A phenylalanine in a target strand, flanked by a methionine and a valine, lies at the centre of this site on a minor capsid protein from unclassified Caudoviricetes. The binder is a 65-residue minibinder. All structures and effects below come from computational prediction of the interface, with nothing measured in the laboratory.

Target sequence, possibly a single domain of the protein: MAKTYSAVTTATASNIAFQIEVSNVGTISLERSINGTKWVTDRSIEDMFVFSNTAEFNVQGVVVGQKLRFVYENCTEVSFTVLQ

Starting binder: ERRREVFEAKFKTKEEMEDAVEQLRKFAKKHDAEVEIFVSEVEEDGEKYYVLKAIINGKYFRIVN

The predicted pose of the binder on its target:
């Protein structure tokens, strides 16, 4: 099972919107980190099984300075957009 | 708590459809979800495509089609 990652987003607001497009079937999940080296799965955002489409995530309860990344399993990122 | 989701996806090639079936079964196992998968081949206007229909019952995930 191959894992890849989105670019790391450092929070500048408590609510952050993401839009992610993938080119093939797979799973997208979210991880959070304060220090940028140890990452914890964010269970408040449900894992998504994606069929080569665009997924939207509205992430709340984020602390300014906190880091977020998405984990891709078997799917390949086509685009990654952040709105804060 | 557990949700039952019904969905359908279309693929241009059998290989893409079979990969999706494999990944869906792995995903279901990871989330301790029940899954039923039905595949078929469809032809419209001389063009062939493959259909995956599934029923998945579990929690803590979403399906994006």

Initially, the binder's first helix covers that phenylalanine, target F49, while its first strand meets target F51 and its C-terminal loop forms backbone hydrogen bonds along the same stretch. Each candidate is compared with the parent sequence, the best design so far. Residues belong to the binder unless marked as the target's.

## Candidate 1: Y60F

Loop residue Y60 only grazes target R43, E46 and D47. With Y60F, predicted binding holds about steady, and the parent is retained. F60 still brushes target E46 and D47, suggesting that the hydroxyl contributes little in this pose.

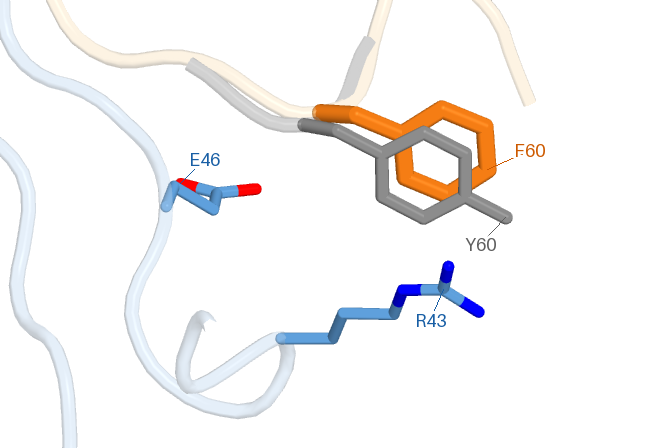
Y60F near target R43 and E46, with the old side chain gray, the new one orange and target residues blue. Dashes in these pictures mark polar contacts in a single prediction; the discussion ignores those that don't recur across predictions.

## Candidate 2: A9D, L24I, F27V, I63L

Strand residue A9 and loop residue I63 contact target F51. In the helix, L24 meets target F49, and F27 spans target T27, D47, M48 and F49. With all four substituted, the binder is expected to bind less strongly and is set aside. No reliable pose emerges. A charge beside an aromatic ring or the smaller side chain at 27 could be responsible, but the effects cannot be separated.

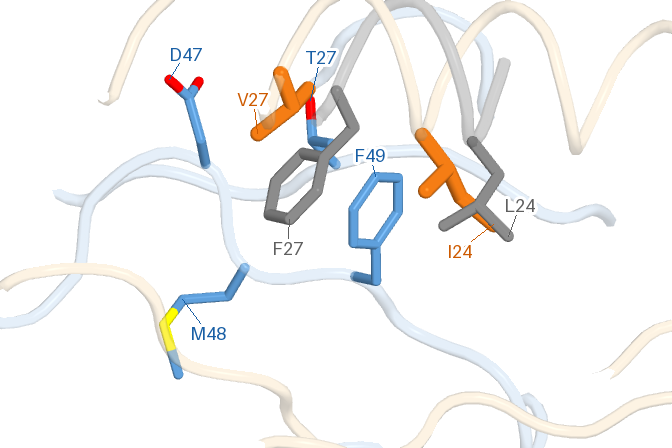
F27V and L24I with target T27, D47, M48 and F49.

## Candidate 3: F27M

F27M alone replaces the ring lying against target T27, D47, M48 and F49. Predicted affinity goes down, so F27 stays. The pose is again uncertain, though flexible methionine is plausibly a poor replacement for a broad, rigid ring.

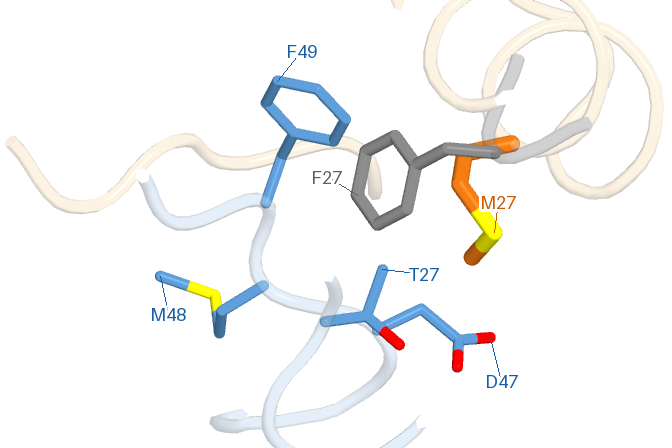
F27M with target T27, D47, M48 and F49.

## Candidate 4: F61P, V64N

In the loop, F61 rests on target D47, while V64 contacts target M48 and V50 and pairs its backbone with target F49 and F51. The candidate comes out ahead in computed affinity and becomes the parent sequence.

P61 meets target E46 and D47. N64 loses the backbone bond to target F51 but reaches target A55 and hydrogen-bonds to target N53 and the backbone of target T54. Meanwhile, F27 leaves target T27 and M48, and K30 loses its salt bridge to target E73. New hydrogen bonds, a stiffer loop or both may outweigh these losses.

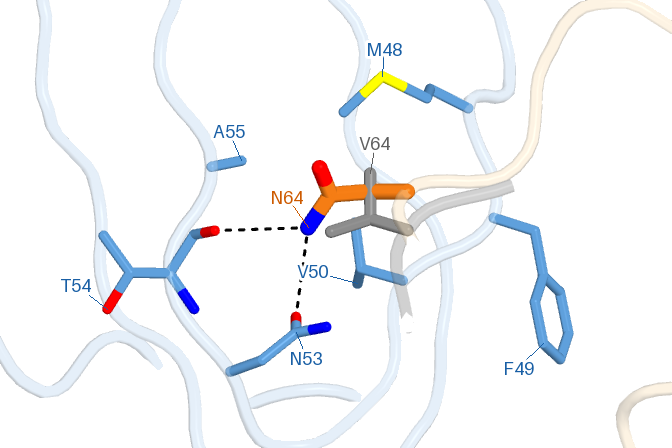
V64N with target M48, F49, V50, N53, T54 and A55.

## Candidate 5: D19N, Q23F, E34D, I63V

On the helix, D19 skims target N74 and Q23 contacts target V25, F49 and N74. E34, in the second strand, has no stable contact, and I63 now touches target F49. Modelled in complex, this candidate appears to bind more strongly, and all four substitutions are carried forward.

The pose shifts. F23 spreads across target M1, V25, G26, T27, F49 and N74, while V63 sits against target M48, V50, A55 and F57 and pairs with the backbone of target F49. F7 gains target V25 and F49, whereas A9 and F11 leave target F51. N19 and D34 add no contacts, so broader packing at 23 and 63 is the likelier explanation, although neither is isolated here.

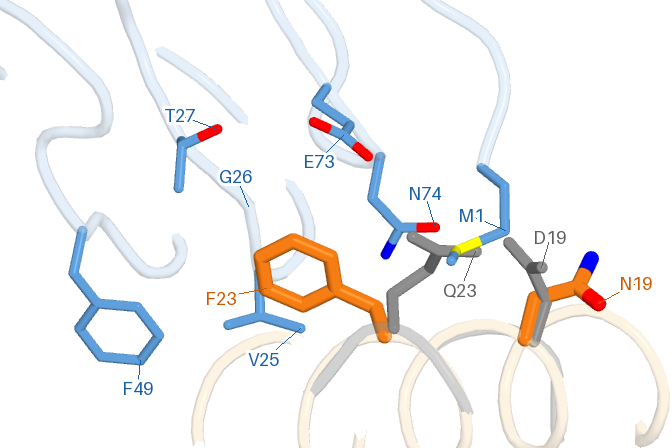
Q23F and D19N with target M1, V25, G26, T27, F49 and N74, the old binder overlaid on the new pose.

## Candidate 6: I56L

I56, in the third strand, lies just within reach of target F49. After I56L, modelled binding is essentially unchanged, and the parent stands. Leucine settles against that ring more fully, but the added contact brings no evident benefit.

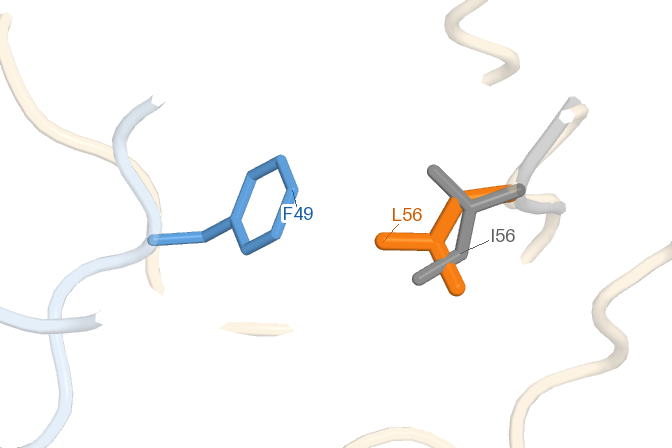
I56L beside target F49.

## Candidate 7: F7V

F7, in the first strand, contacts target V25, F49 and F51. A binder carrying F7V is predicted to bind about as strongly, and F7 is retained. Valine loses target V25 but keeps both phenylalanines, suggesting that a smaller hydrophobic side chain suffices.

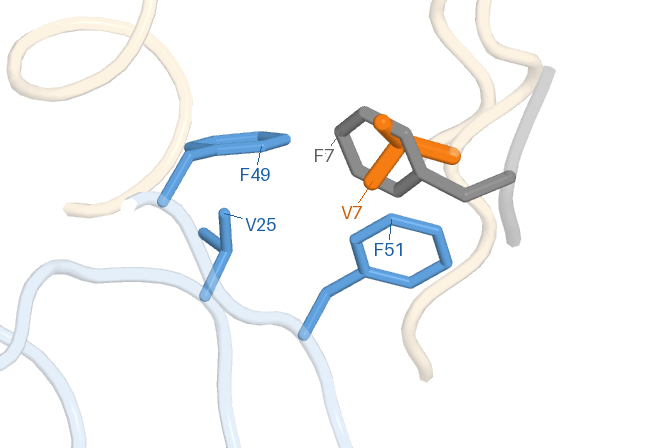
F7V with target V25, F49 and F51.

## Candidate 8: L24F

Helix residue L24 rests against target F49. Predicted affinity for L24F falls sharply, and the substitution is discarded. F24 keeps target F49 and adds target V25, while R62 loses target F51. These contacts hardly explain so large a drop; the bulkier ring may crowd the packing between helix and target.

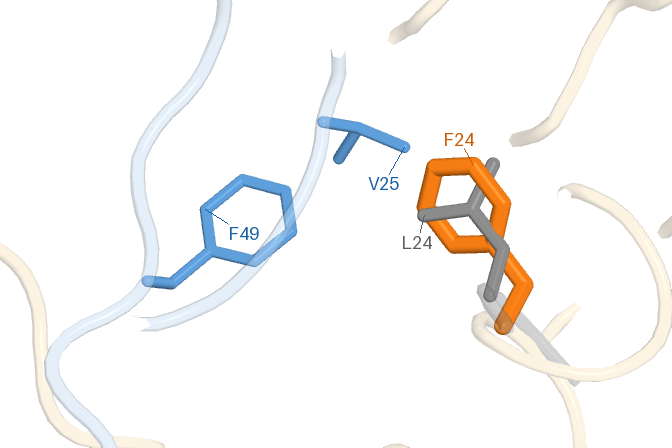
L24F with target V25 and F49.

## Candidate 9: R62A

Loop residue R62 lies against target F49 and F51 and hydrogen-bonds to the former's backbone. R62A comes out ahead of the parent in predicted affinity and is adopted. Alanine keeps only the packing with target F49, and V63 loses target M48. The contacts do not account for the gain, which may reflect removing a long, charged side chain from an aromatic surface.

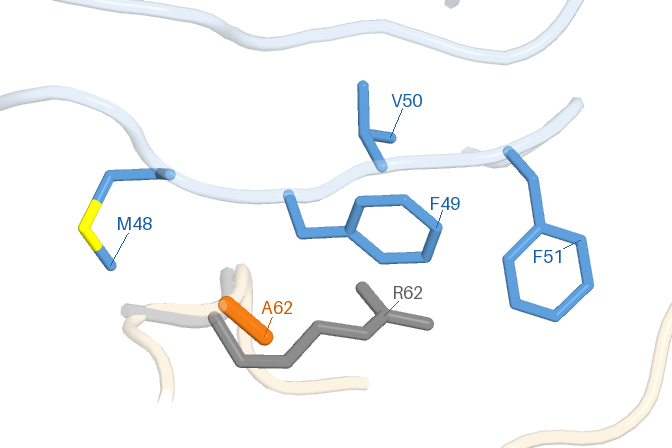
R62A with target M48, F49, V50 and F51.

## Candidate 10: E5R

E5, in the first strand, touches target F49 and F51. The modelled E5R variant seems no different as a binder and is not kept. Arginine contacts only target F49. Tolerance of the reversal suggests that charge matters little here.

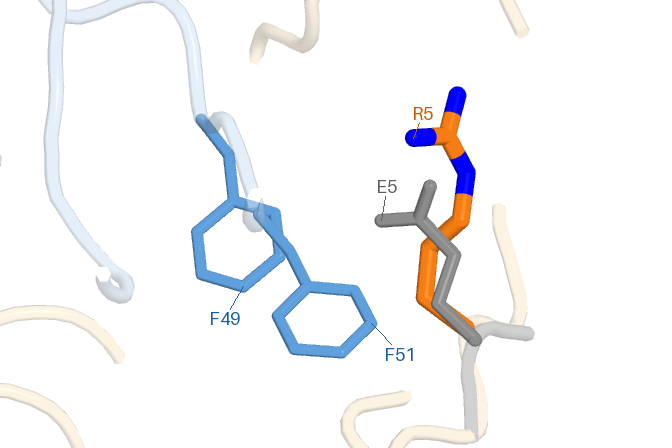
E5R with target F49 and F51.

## Candidate 11: P61V

In the loop, P61 now contacts target D47 and M48 and forms a backbone hydrogen bond with target F49. With P61V, computed binding drops steeply, so proline stays. Valine preserves that bond and the contact with target M48, which V63 also regains, but loses target D47. Proline's ring probably supplies a fit and backbone restraint that valine cannot.

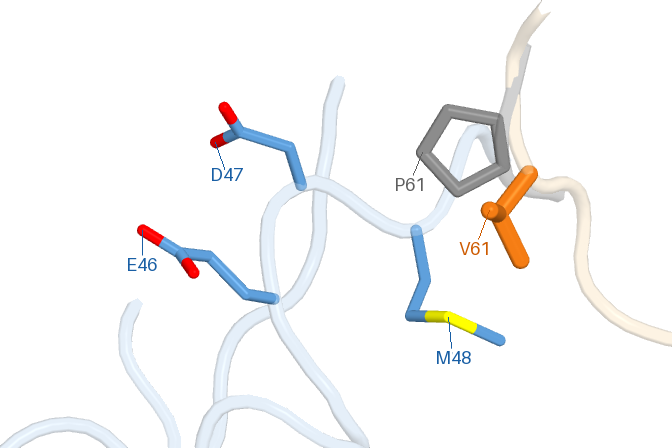
P61V with target E46, D47 and M48.

## Candidate 12: A9V

Strand residue A9 has no persistent target contact in this parent. With A9V, the binder is expected to bind more strongly, and it becomes the parent sequence. Valine reaches target N24, F51 and S52. F23 gains target E73, while V63 loses target V50 and its backbone bond to target F49. The branched side chain, well suited to a strand, likely fills a gap left by alanine.

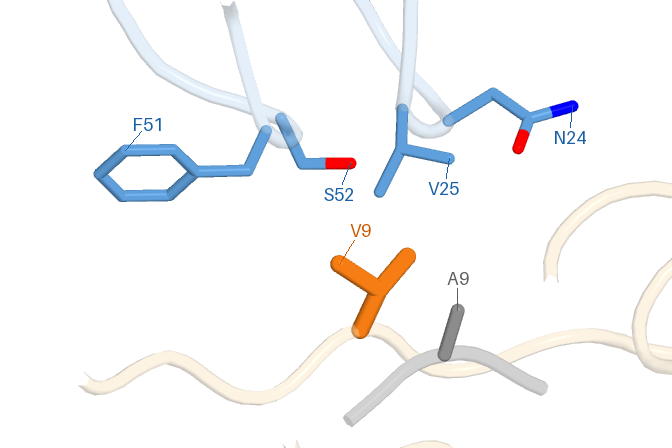
A9V with target N24, V25, F51 and S52.

## Candidate 13: F23L

Helix residue F23 covers target M1, V25, G26, T27, E73 and N74. Predicted affinity for F23L goes down greatly, and F23 is retained. Leucine reaches only target V25, F49 and N74. The pose shifts, and F7 loses target V25 and F49; new contacts, including a hydrogen bond from N19 to target N24, do not compensate. A flat ring seems to suit the surface over target G26, which has no side chain, and may anchor the pose.

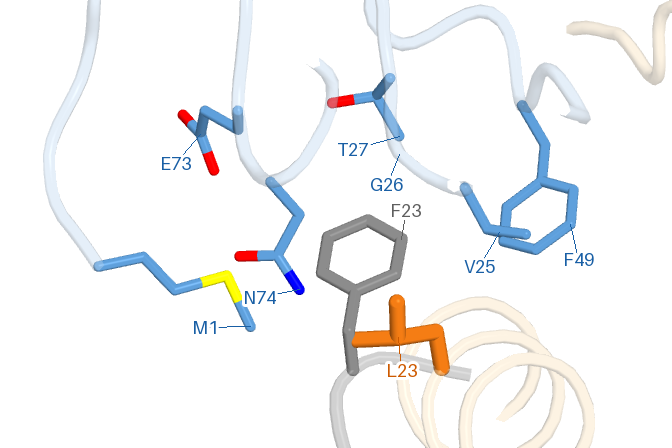
F23L with target M1, V25, G26, T27, F49, E73 and N74.

## Candidate 14: F11Y

Strand residue F11 leans on target N24. F11Y comes out about even with the parent in computed affinity and is not adopted. Tyrosine adds a hydrogen bond to target N24 while V9 loses contact with that residue, so the changes may cancel.

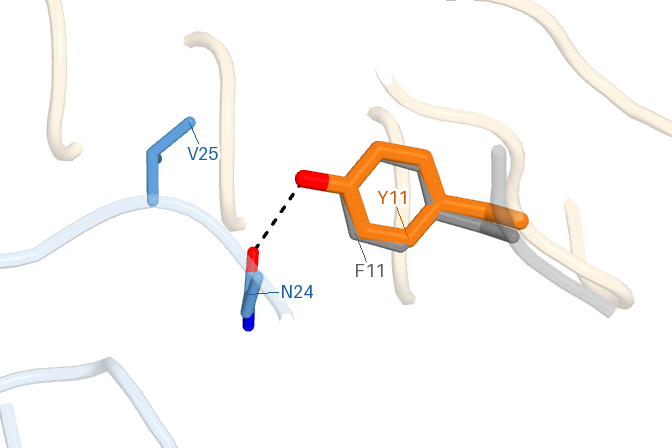
F11Y with target N24 and V25.

## Candidate 15: E5I, F7M, V9K, F27W

Along the first strand, E5, F7 and V9 all touch target F51, with F7 also on target V25 and F49, and V9 on target N24 and S52. Helix residue F27 meets target T27 and F49. The modelled candidate appears to be a much weaker binder and is discarded.

I5 makes no stable contact, M7 loses target V25, K9 loses target N24 and W27 loses target T27. Hydrogen bonds form from K9 to target S52 and from W27 to the backbone of target D47, but apparently cannot offset the disturbed packing, which extends to F11, F23 and Y60. No single substitution can be blamed.

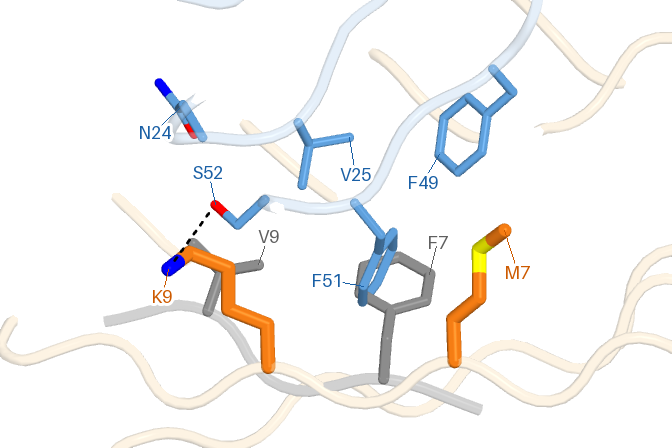
V9K and F7M with target N24, V25, F49, F51 and S52.

## Candidate 16: F11I, Y60E

F11 contacts target N24, and loop residue Y60 now lies against target F49. With both substitutions, predicted binding drops heavily, and the parent stands. Neither new residue holds a contact, the pose shifts, and V9 loses target N24 and S52. Loss of either ring, or added negative charge near the acidic target E46 and D47, could be responsible.

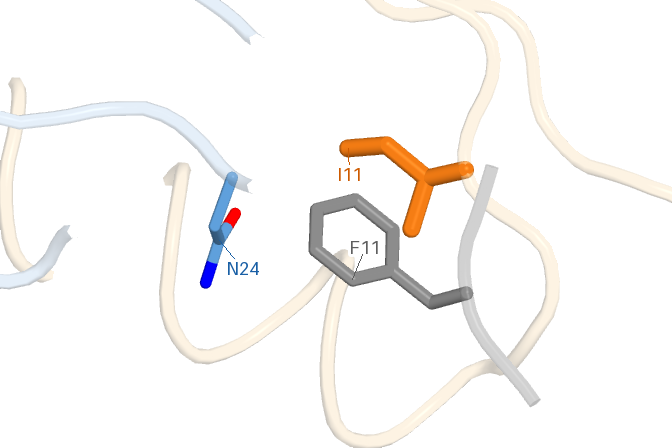
F11I beside target N24.

## Candidate 17: E22D

Helix residue E22 touches target M1. The E22D variant is expected to bind about as strongly, leaving the parent unchanged. The shorter aspartate loses that contact, and V9 loses target N24, suggesting that both contacts are peripheral.

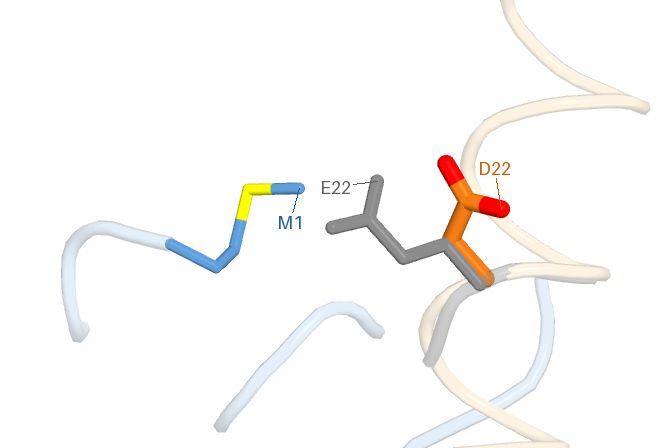
E22D beside target M1.

## Resulting design and site preferences

The best design is candidate 12, which carries A9V, D19N, Q23F, E34D, F61P, R62A, I63V and V64N. Its predicted binding is far better than that of the starting binder, and its interface is modelled with confidence.

Final sequence: ERRREVFEVKFKTKEEMENAVEFLRKFAKKHDADVEIFVSEVEEDGEKYYVLKAIINGKYPAVNN

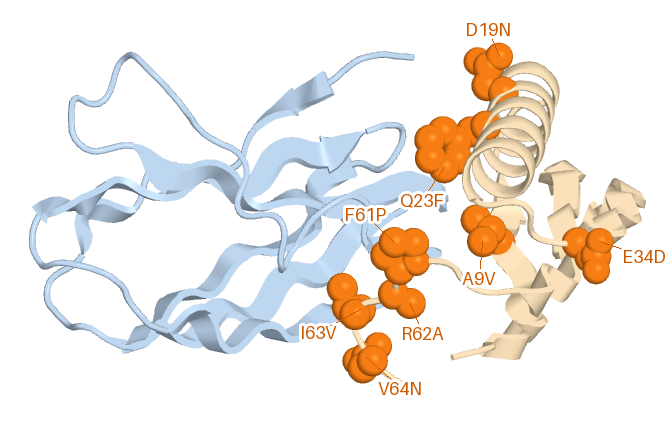
The final complex, with the target pale blue, the binder pale orange and side chains that differ from the start as orange spheres.

The predictions favor a closely fitted hydrophobic face over target V25, F49 and F51. On the helix, they favor phenylalanine at 23 over target G26, leucine at 24 against target F49, and phenylalanine at 27 against target T27 and F49. K30 and H31 provide polar contacts with target D47, although neither is varied. On the first strand, valine is preferred to alanine at 9, position 7 accepts phenylalanine or valine, and position 11 accepts phenylalanine or tyrosine. In the loop, the favored arrangement is proline at 61, backbone-bonded to target F49, followed by a small residue at 62. Valine at 63 fits against target M48, A55 and F57, though it is tested only in combination.

The predictions argue against leucine at 23, phenylalanine at 24, methionine at 27, valine at 61 and arginine at 62, and against combining F11I with Y60E. Positions 5, 22 and 56 tolerate the substitutions examined. Overall, side-chain shape at the central positions appears to matter more to predicted binding than simply adding contacts.